# Rebuilding an antibody's contact surface on a phage tail protein

The target is a bacterial phage tail protein, shown here as a sequence that may be one domain of it. The binder is an antibody Fv, made of a heavy and a light variable domain.

Target: MEPFIGQIMMFGGNFAPRGWAFCDGSLLPISSNTALFSLIGTIYGGDGRTTFALPDLRGRVPMHAGSGPGLTPRPIGQRSGTETNTLNVNHLPPHTHGVSIPSKEEGNADVPADNYVAGAGLDSFGTTTDSNMKTFQTLNTGGGQSVNNMQPYLCVSYIIALQGIYPSRN

Starting binder: VH: EVQLVESGGGLVQPGGSLKLSCAASGFTFSTAHMHWVRQASGKGLEWVGRILNKRSNYATAYAASMRGRLTISRDDSKNTAFLQMNSLKSDDTAMYYCVIILNAALHQWGQGTLVTVSS VL: DIVMTQSPLSLSVTPGEPASISCRSSQSLVDEYGSNAVEWYLQKPGQSPQPLIYLASLRQSGVPDRFSGSGSGTDFTLKIIRVEAEDAGTYYCMQFRGDTDTFGQGTRLEIK

Predicted structure:
Amino acid sequence: MEPFIGQIMMFGGNFAPRGWAFCDGSLLPISSNTALFSLIGTIYGGDGRTTFALPDLRGRVPMHAGSGPGLTPRPIGQRSGTETNTLNVNHLPPHTHGVSIPSKEEGNADVPADNYVAGAGLDSFGTTTDSNMKTFQTLNTGGGQSVNNMQPYLCVSYIIALQGIYPSRN
Amino acid sequence: EVQLVESGGGLVQPGGSLKLSCAASGFTFSTAHMHWVRQASGKGLEWVGRILNKRSNYATAYAASMRGRLTISRDDSKNTAFLQMNSLKSDDTAMYYCVIILNAALHQWGQGTLVTVSS
Amino acid sequence: DIVMTQSPLSLSVTPGEPASISCRSSQSLVDEYGSNAVEWYLQKPGQSPQPLIYLASLRQSGVPDRFSGSGSGTDFTLKIIRVEAEDAGTYYCMQFRGDTDTFGQGTRLEIK
């Protein structure tokens, strides 16, 4: 089966077949690749006078270019995205941490440092509330490390046809 | 249909500045390279400079005679390329063309905009 | 800058006859890929220039096969096998081997 020039396909081998090249972003001379240049031009790079670039699919997932309904426009040749995400506080939902203050029913120390709240044997505690003690903060948690953004994957080769049937433009 | 429309030309005094625009339509602007070429009345063509596409990091180059007085830029969100000219001289009087280069079928010139530098 | 010198500067041709335009550069235009960094353009009266030939010998899309380019190194030629009335105008060669592009001075082709 003879491919269209510029056809991209997956290939299970670790080599580019004759008449194909890897989609690895290589610069090709126009003079020896005039048919492919007439089809893809400078979409993926190159100066458009002497050279042009192939698509670079190493570590990238292809998608259809254009503007789907309700979606951000993605012009042909665009590349974007990251392998990881770094979260900050703005990415988290509202959340709380439970606090349990240890206590002692009967006190046995006369300084507060390194000790626990204790009962005094009289009505030192109330069953209702009408105020708050001074606000304090818990210790920080979380390391601020990035999180993986790559789904499970398996690499195969992507190849583009340098030779074949020249496709008609509409 | 590919269209390139230059604008911003006109009369300017020596030493002045002028910014030309090239509005493009009918193709994916961000994939093409843009060049500027000028032609004085009754004279030949003179390359002014170019700016490459986004994938080529918008790299610029300028004619040696014009270097230091020109800045070429583009705004892909507006499908427009620009030529900022400073310290204009009377011999900068010319028709200024924008040119796209994408592939063998999309190598096209606009109609031009006239810049006249006269006291 | 690389200087491009065209000859003749003016040419008058009877319809149906051949035309030939030379372009010589001040230094070799062969690039690192063995290609010749030369283009040819036609500017018809009252019009913007249009591309004809790229890389010295390859026709742009839509250019009739009566146009051909040849040459290598420093000497390049544009030929028209049988000139037609619509071929009238000024022909330019242009180099892009260096960091800057430069044009030849132009060749006016008139139809008798």

Every structure and every outcome described here was computed; nothing was measured in a laboratory. Binder residues carry the prefix H: (heavy chain) or L: (light chain), residues without a prefix belong to the target, and numbering runs sequentially along each chain.

The site centers on a target helix running roughly from Ile30 to Ile40 and the loop after it, from Gly41 to Thr50. Pro29 and Thr51 lie at its edges, and a second loop around Pro75 to Arg79 sits nearby. In the starting model, the heavy chain covers the loop and the far end of the helix, with H:Leu102 pairing backbone to backbone with Thr42. The light chain covers the start of the helix and surrounds Arg49, where L:Glu39 and L:Asp101 both form salt bridges. Each round below makes one substitution in the parent, the best design so far.

1. Round 1 is L:Y33R, in CDR-L1. In the parent, L:Tyr33 lies against Pro29 and Thr51 at the edge of the site. Predicted status of L:Y33R: affinity much diminished versus the parent, which stays in place. The model gives no reliable placement for the new arginine, so its contacts cannot be read. A plausible reason is that a flexible, charged side chain is a poor replacement for an aromatic ring resting on proline.

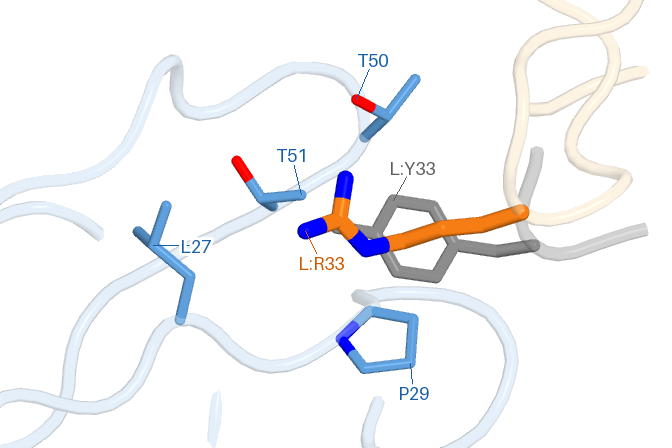
Close-up of L:Y33R near target residues Leu27, Pro29, Thr50 and Thr51 (blue), with the old side chain in gray and the new one in orange. Each close-up shows one of several predicted models, with close polar atoms joined by dashes; some don't hold up in repeat predictions, and the text doesn't count them.

2. Round 2 is L:M94W, in CDR-L3. L:Met94 makes only marginal contact with Arg49. Upon L:M94W, the complex with the target is predicted to form less readily, and the parent is kept. Yet the tryptophan does lie against Arg49, and L:Asp31, L:Leu55 and L:Phe96 all pick up contacts with Thr50. The added contacts don't explain the result; one possibility is that a large ring crowds an arginine that already has several binder neighbors.

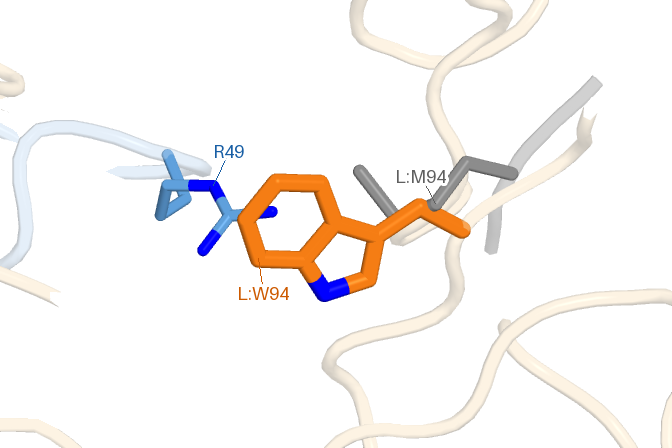
Close-up of L:M94W beside the target's Arg49.

3. Round 3 is H:N103S, in CDR-H3. H:Asn103 sits against Phe37 and Ser38 on the target helix, and its side chain hydrogen-bonds to the backbone of Ser38. Under H:N103S, the predicted affinity of this binder hardly moves, so the substitution is not carried forward. Serine still touches Phe37 and Ser38 but loses the hydrogen bond. Meanwhile H:Arg55 gains contact with Gly45, and L:Phe96 with Thr50. These gains may offset the lost bond.

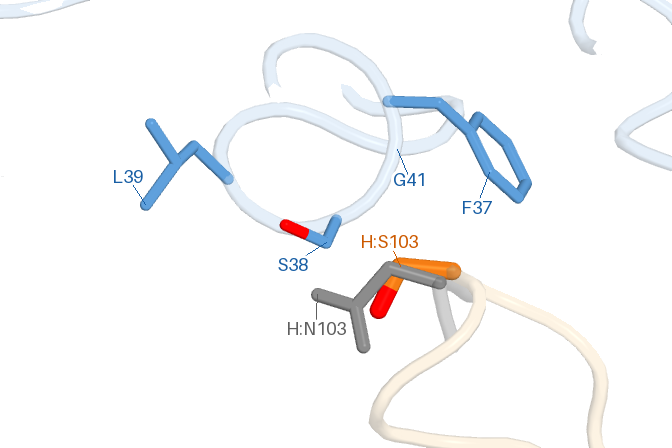
Close-up of H:N103S near target residues Phe37, Ser38, Leu39 and Gly41.

4. Round 4 is H:I101L, in CDR-H3. H:Ile101 rests against Arg49. If H:I101L is tested, it is expected to come out behind the parent, which remains. The leucine has no steady contact with the target. H:Leu102 loses its backbone pairing with Thr42 while touching Gly48 instead, and H:Asn103 loses its contacts with Ser38. Isoleucine and leucine are equally greasy and similar in size, so the difference in branching may be what disturbs the loop.

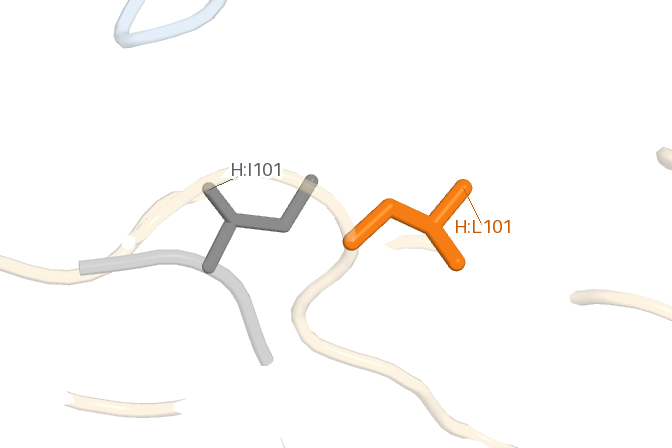
Close-up of H:I101L, with the old binder laid onto the new pose and no target residue close enough to be drawn.

5. Round 5 is H:R55A, in CDR-H2. The side chain of H:Arg55 hydrogen-bonds to the backbone of Tyr44 and lies against Tyr44 and Arg79, which puts two positive charges close together. Set against the parent, the H:R55A variant is predicted to bind the target better, and it becomes the new parent. Alanine keeps contact with Tyr44 but gives up the hydrogen bond, and H:Leu102 now also touches Thr42. Relief from the repulsion with Arg79 probably outweighs the lost bond.

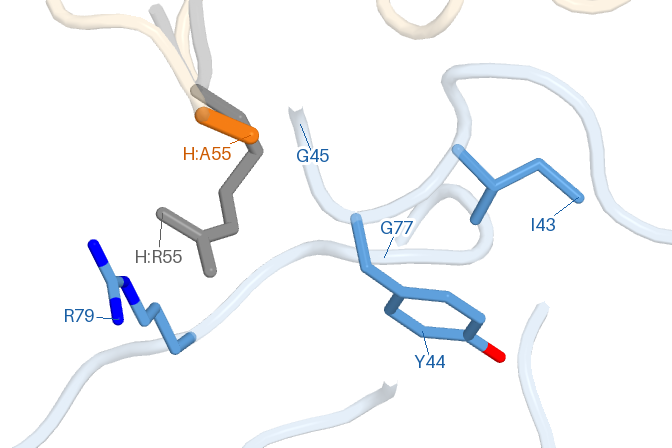
Close-up of H:R55A near target residues Ile43, Tyr44, Gly45, Gly77 and Arg79.

6. Round 6 is H:A32H, in CDR-H1, on the parent that now carries H:Ala55. H:Ala32 only grazes Thr42. Honestly, the H:A32H mutant looks like a large step backward in the predictions, and the parent stands. The histidine also only grazes Thr42. The changes appear in CDR-H3, where H:Leu102 loses both its backbone pairing and its packing with Thr42, and H:Asn103 loses Phe37. The larger side chain may be pushing that loop out of place.

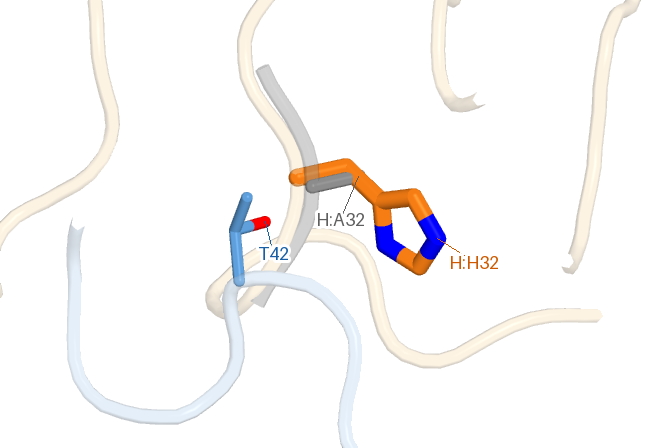
Close-up of H:A32H beside the target's Thr42.

7. Round 7 is H:T31L, in CDR-H1. H:Thr31 hydrogen-bonds through its backbone to Thr42, and its side chain lies against Ile43 and Ile76. Predicted status of H:T31L: affinity greatly diminished versus the parent, which is retained. Leucine keeps all of those contacts, so they cannot account for the drop. What goes missing is in CDR-H3: H:Leu102 no longer packs against Thr42, and H:Asn103 loses Ser38. How the substitution causes this is unclear.

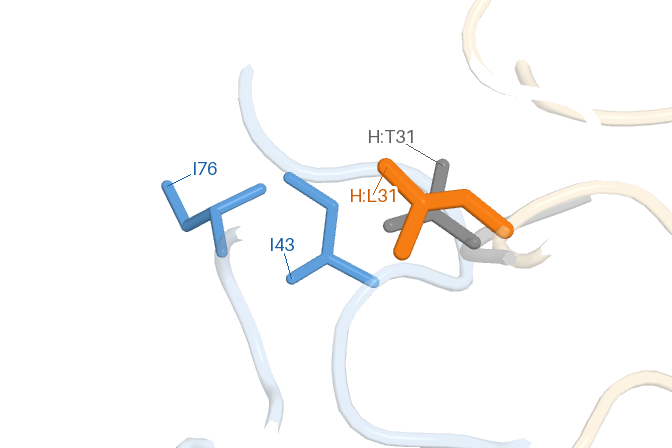
Close-up of H:T31L near target residues Ile43 and Ile76.

8. Round 8 is H:S30R, in CDR-H1. H:Ser30 has only slight contact with Pro75. Upon H:S30R, the complex is predicted to form far less readily, and the parent is unchanged. The arginine actually gains contacts, lying against Pro75 and Gln78 and hydrogen-bonding to the backbone of Ile76. The contacts therefore don't explain the result, though pinning down a long, flexible, charged side chain may cost more than it returns.

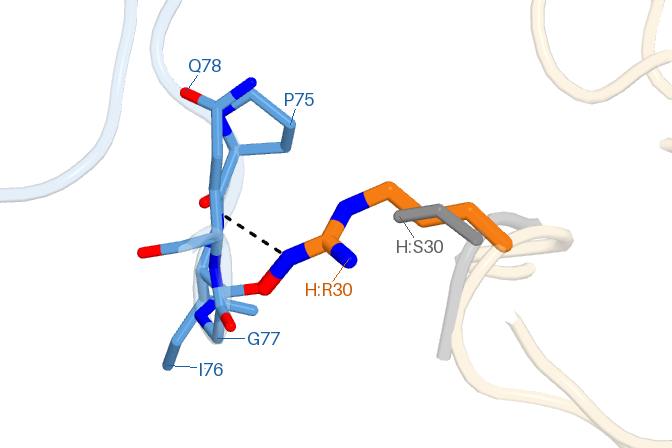
Close-up of H:S30R near target residues Pro75, Ile76, Gly77 and Gln78.

9. Round 9 is L:D101A, in CDR-L3. L:Asp101 forms a salt bridge with Arg49. Under L:D101A, the predicted affinity of this binder moves sharply downward, and the parent holds. Alanine has no steady contact with the target. L:Asp31 gains contact with Thr50, while H:Leu102 loses its packing on Thr42. The likeliest reason is the loss of a negative charge facing the arginine.

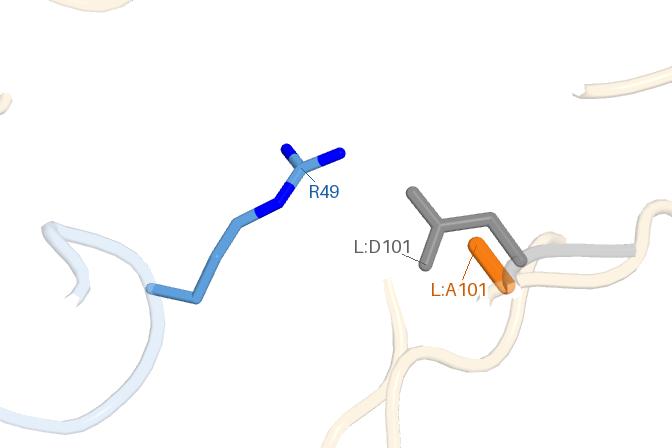
Close-up of L:D101A beside the target's Arg49.

10. Round 10 is H:I101L again, now on the parent with H:Ala55. As before, H:Ile101 rests against Arg49. If this version of H:I101L is tested, it should come out behind the parent, according to the predictions, so isoleucine stays. This time leucine does reach Arg49, and L:Asp31 and L:Leu55 gain contact with Thr50. H:Asn103 again loses its contacts with Ser38, as it did in round 4, which suggests that the shape of residue 101 helps to position its neighbor.

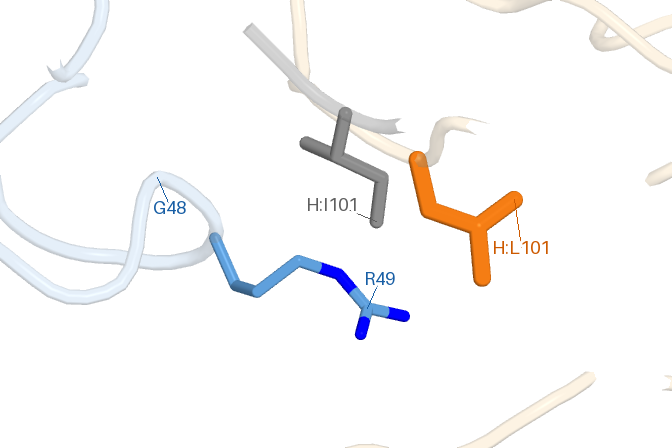
Close-up of H:I101L in the later parent, near target residues Gly48 and Arg49.

11. Round 11 is L:Y33L, in CDR-L1. L:Tyr33 still lies against Pro29 and Thr51. Set against the parent, the L:Y33L variant is predicted to bind far less well, and tyrosine remains. Leucine keeps Pro29 but loses Thr51. Like the arginine of round 1, it lacks the broad aromatic ring, which is probably what this edge of the site rewards.

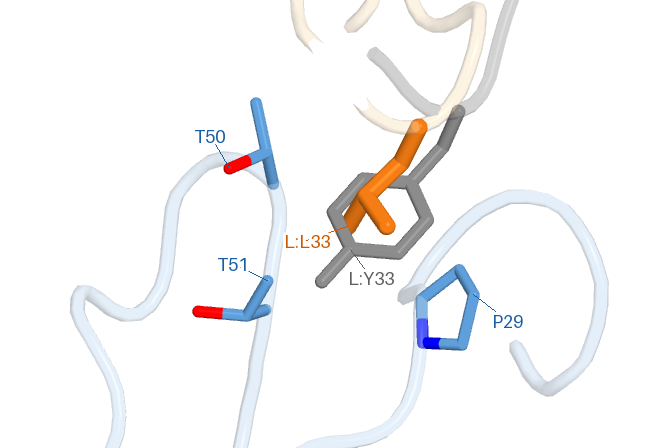
Close-up of L:Y33L near target residues Pro29, Thr50 and Thr51.

12. Round 12 is H:H33N, in CDR-H1. H:His33 lies against Thr42 and Asp47, and its side chain hydrogen-bonds to the backbone of Gly46. Honestly, the H:H33N mutant looks like an improvement in the predictions, and it joins H:R55A in the new parent. Asparagine gives up the packing but hydrogen-bonds to the backbone of both Gly46 and Asp47. A compact, polar amide probably suits this stretch of exposed loop backbone better than a bulkier ring.

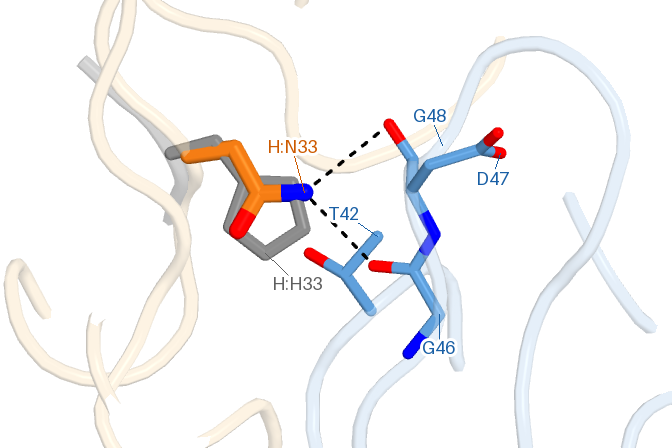
Close-up of H:H33N near target residues Thr42, Gly46, Asp47 and Gly48.

13. Round 13 is H:T31N, in CDR-H1. H:Thr31 still bonds through its backbone to Thr42 and lies against Ile43 and Ile76. Predicted status of H:T31N: affinity about the same as the parent's, so threonine is kept. Asparagine holds the Thr42 bond and the Ile43 contact, and its side chain adds a hydrogen bond to the backbone of Ile76. H:Leu52 gains contact with Asp47, but H:Leu102 loses its packing on Thr42. Gains and losses may roughly cancel.

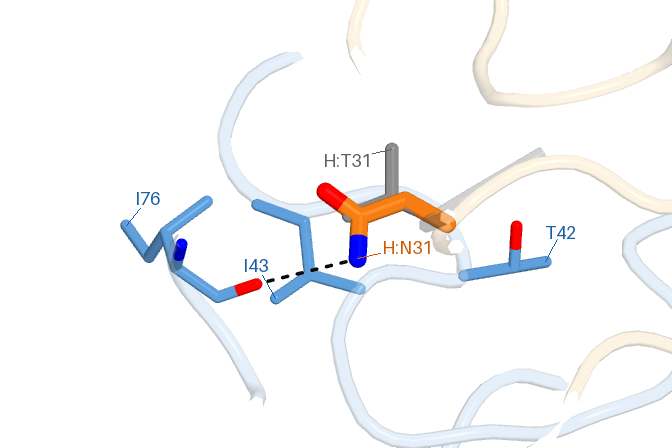
Close-up of H:T31N near target residues Thr42, Ile43 and Ile76.

14. Round 14 is L:D101Y, in CDR-L3. L:Asp101 holds its salt bridge with Arg49. Upon L:D101Y, the complex is predicted to form less readily, and aspartate stays. Tyrosine lies against Arg49 but cannot replace the charge. Elsewhere, H:Ile101 loses Arg49, H:Leu102 loses its backbone pairing with Thr42, and H:Asn33 loses its bond to Asp47, despite new contacts from H:Leu52, H:Leu102 and H:Ala104. As with alanine, the missing negative charge is the simplest explanation.

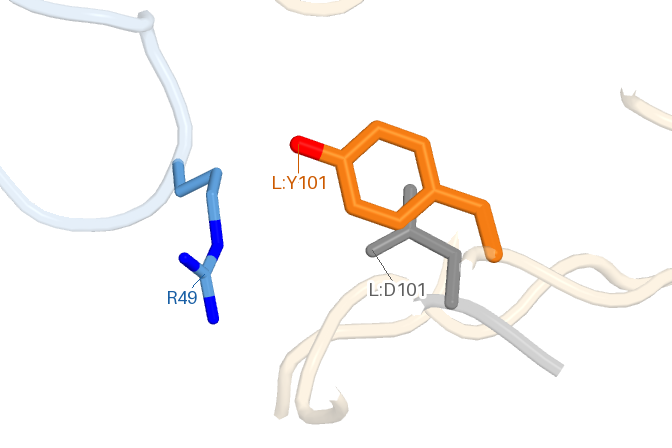
Close-up of L:D101Y beside the target's Arg49.

The overall best design is therefore the start plus H:R55A and H:H33N, and it is predicted to bind far better than the start.

Final binder: VH: EVQLVESGGGLVQPGGSLKLSCAASGFTFSTANMHWVRQASGKGLEWVGRILNKASNYATAYAASMRGRLTISRDDSKNTAFLQMNSLKSDDTAMYYCVIILNAALHQWGQGTLVTVSS VL: DIVMTQSPLSLSVTPGEPASISCRSSQSLVDEYGSNAVEWYLQKPGQSPQPLIYLASLRQSGVPDRFSGSGSGTDFTLKIIRVEAEDAGTYYCMQFRGDTDTFGQGTRLEIK

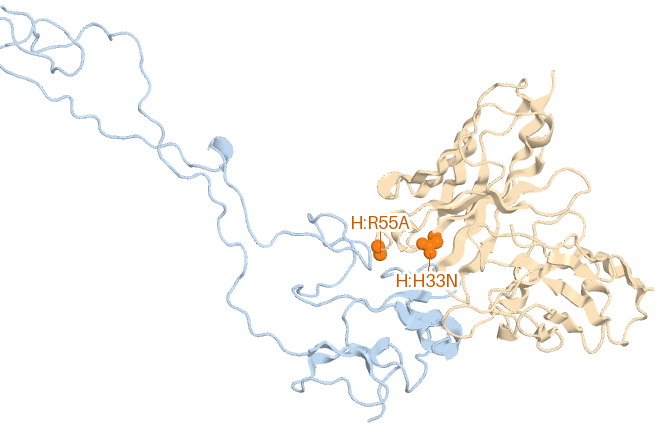
The whole final complex, with the target in pale blue, the binder in pale orange, and the side chains that differ from the start as orange spheres.

What does this target want from a binder? Around Arg49, the predictions favor negative charge: L:Asp101 outranks both alanine and tyrosine, and L:Glu39 forms a second salt bridge, though it was never varied. Extra bulk at L:94 is best avoided. At the Pro29 and Thr51 edge, L:33 should stay tyrosine, since neither a charged nor a greasy replacement holds up.

Over the target's loop, the predictions favor a small side chain at H:55, away from Arg79's positive charge, and a compact amide at H:33 that can bond to the backbone of Gly46 and Asp47. H:31 tolerates threonine or asparagine but not leucine. Its neighbors H:30 and H:32 are better left small, as arginine at the first and histidine at the second both fare badly.

In CDR-H3, isoleucine is preferred over leucine at H:101 in both parents tried. H:103 accepts asparagine or serine, though serine was tried only in the starting design. H:Leu102's pairing with Thr42 looks worth protecting, but that rests on the models, since the residue itself was never changed. The broader lesson is that new contacts alone are a poor guide: several substitutions gained them and were still predicted to bind less well.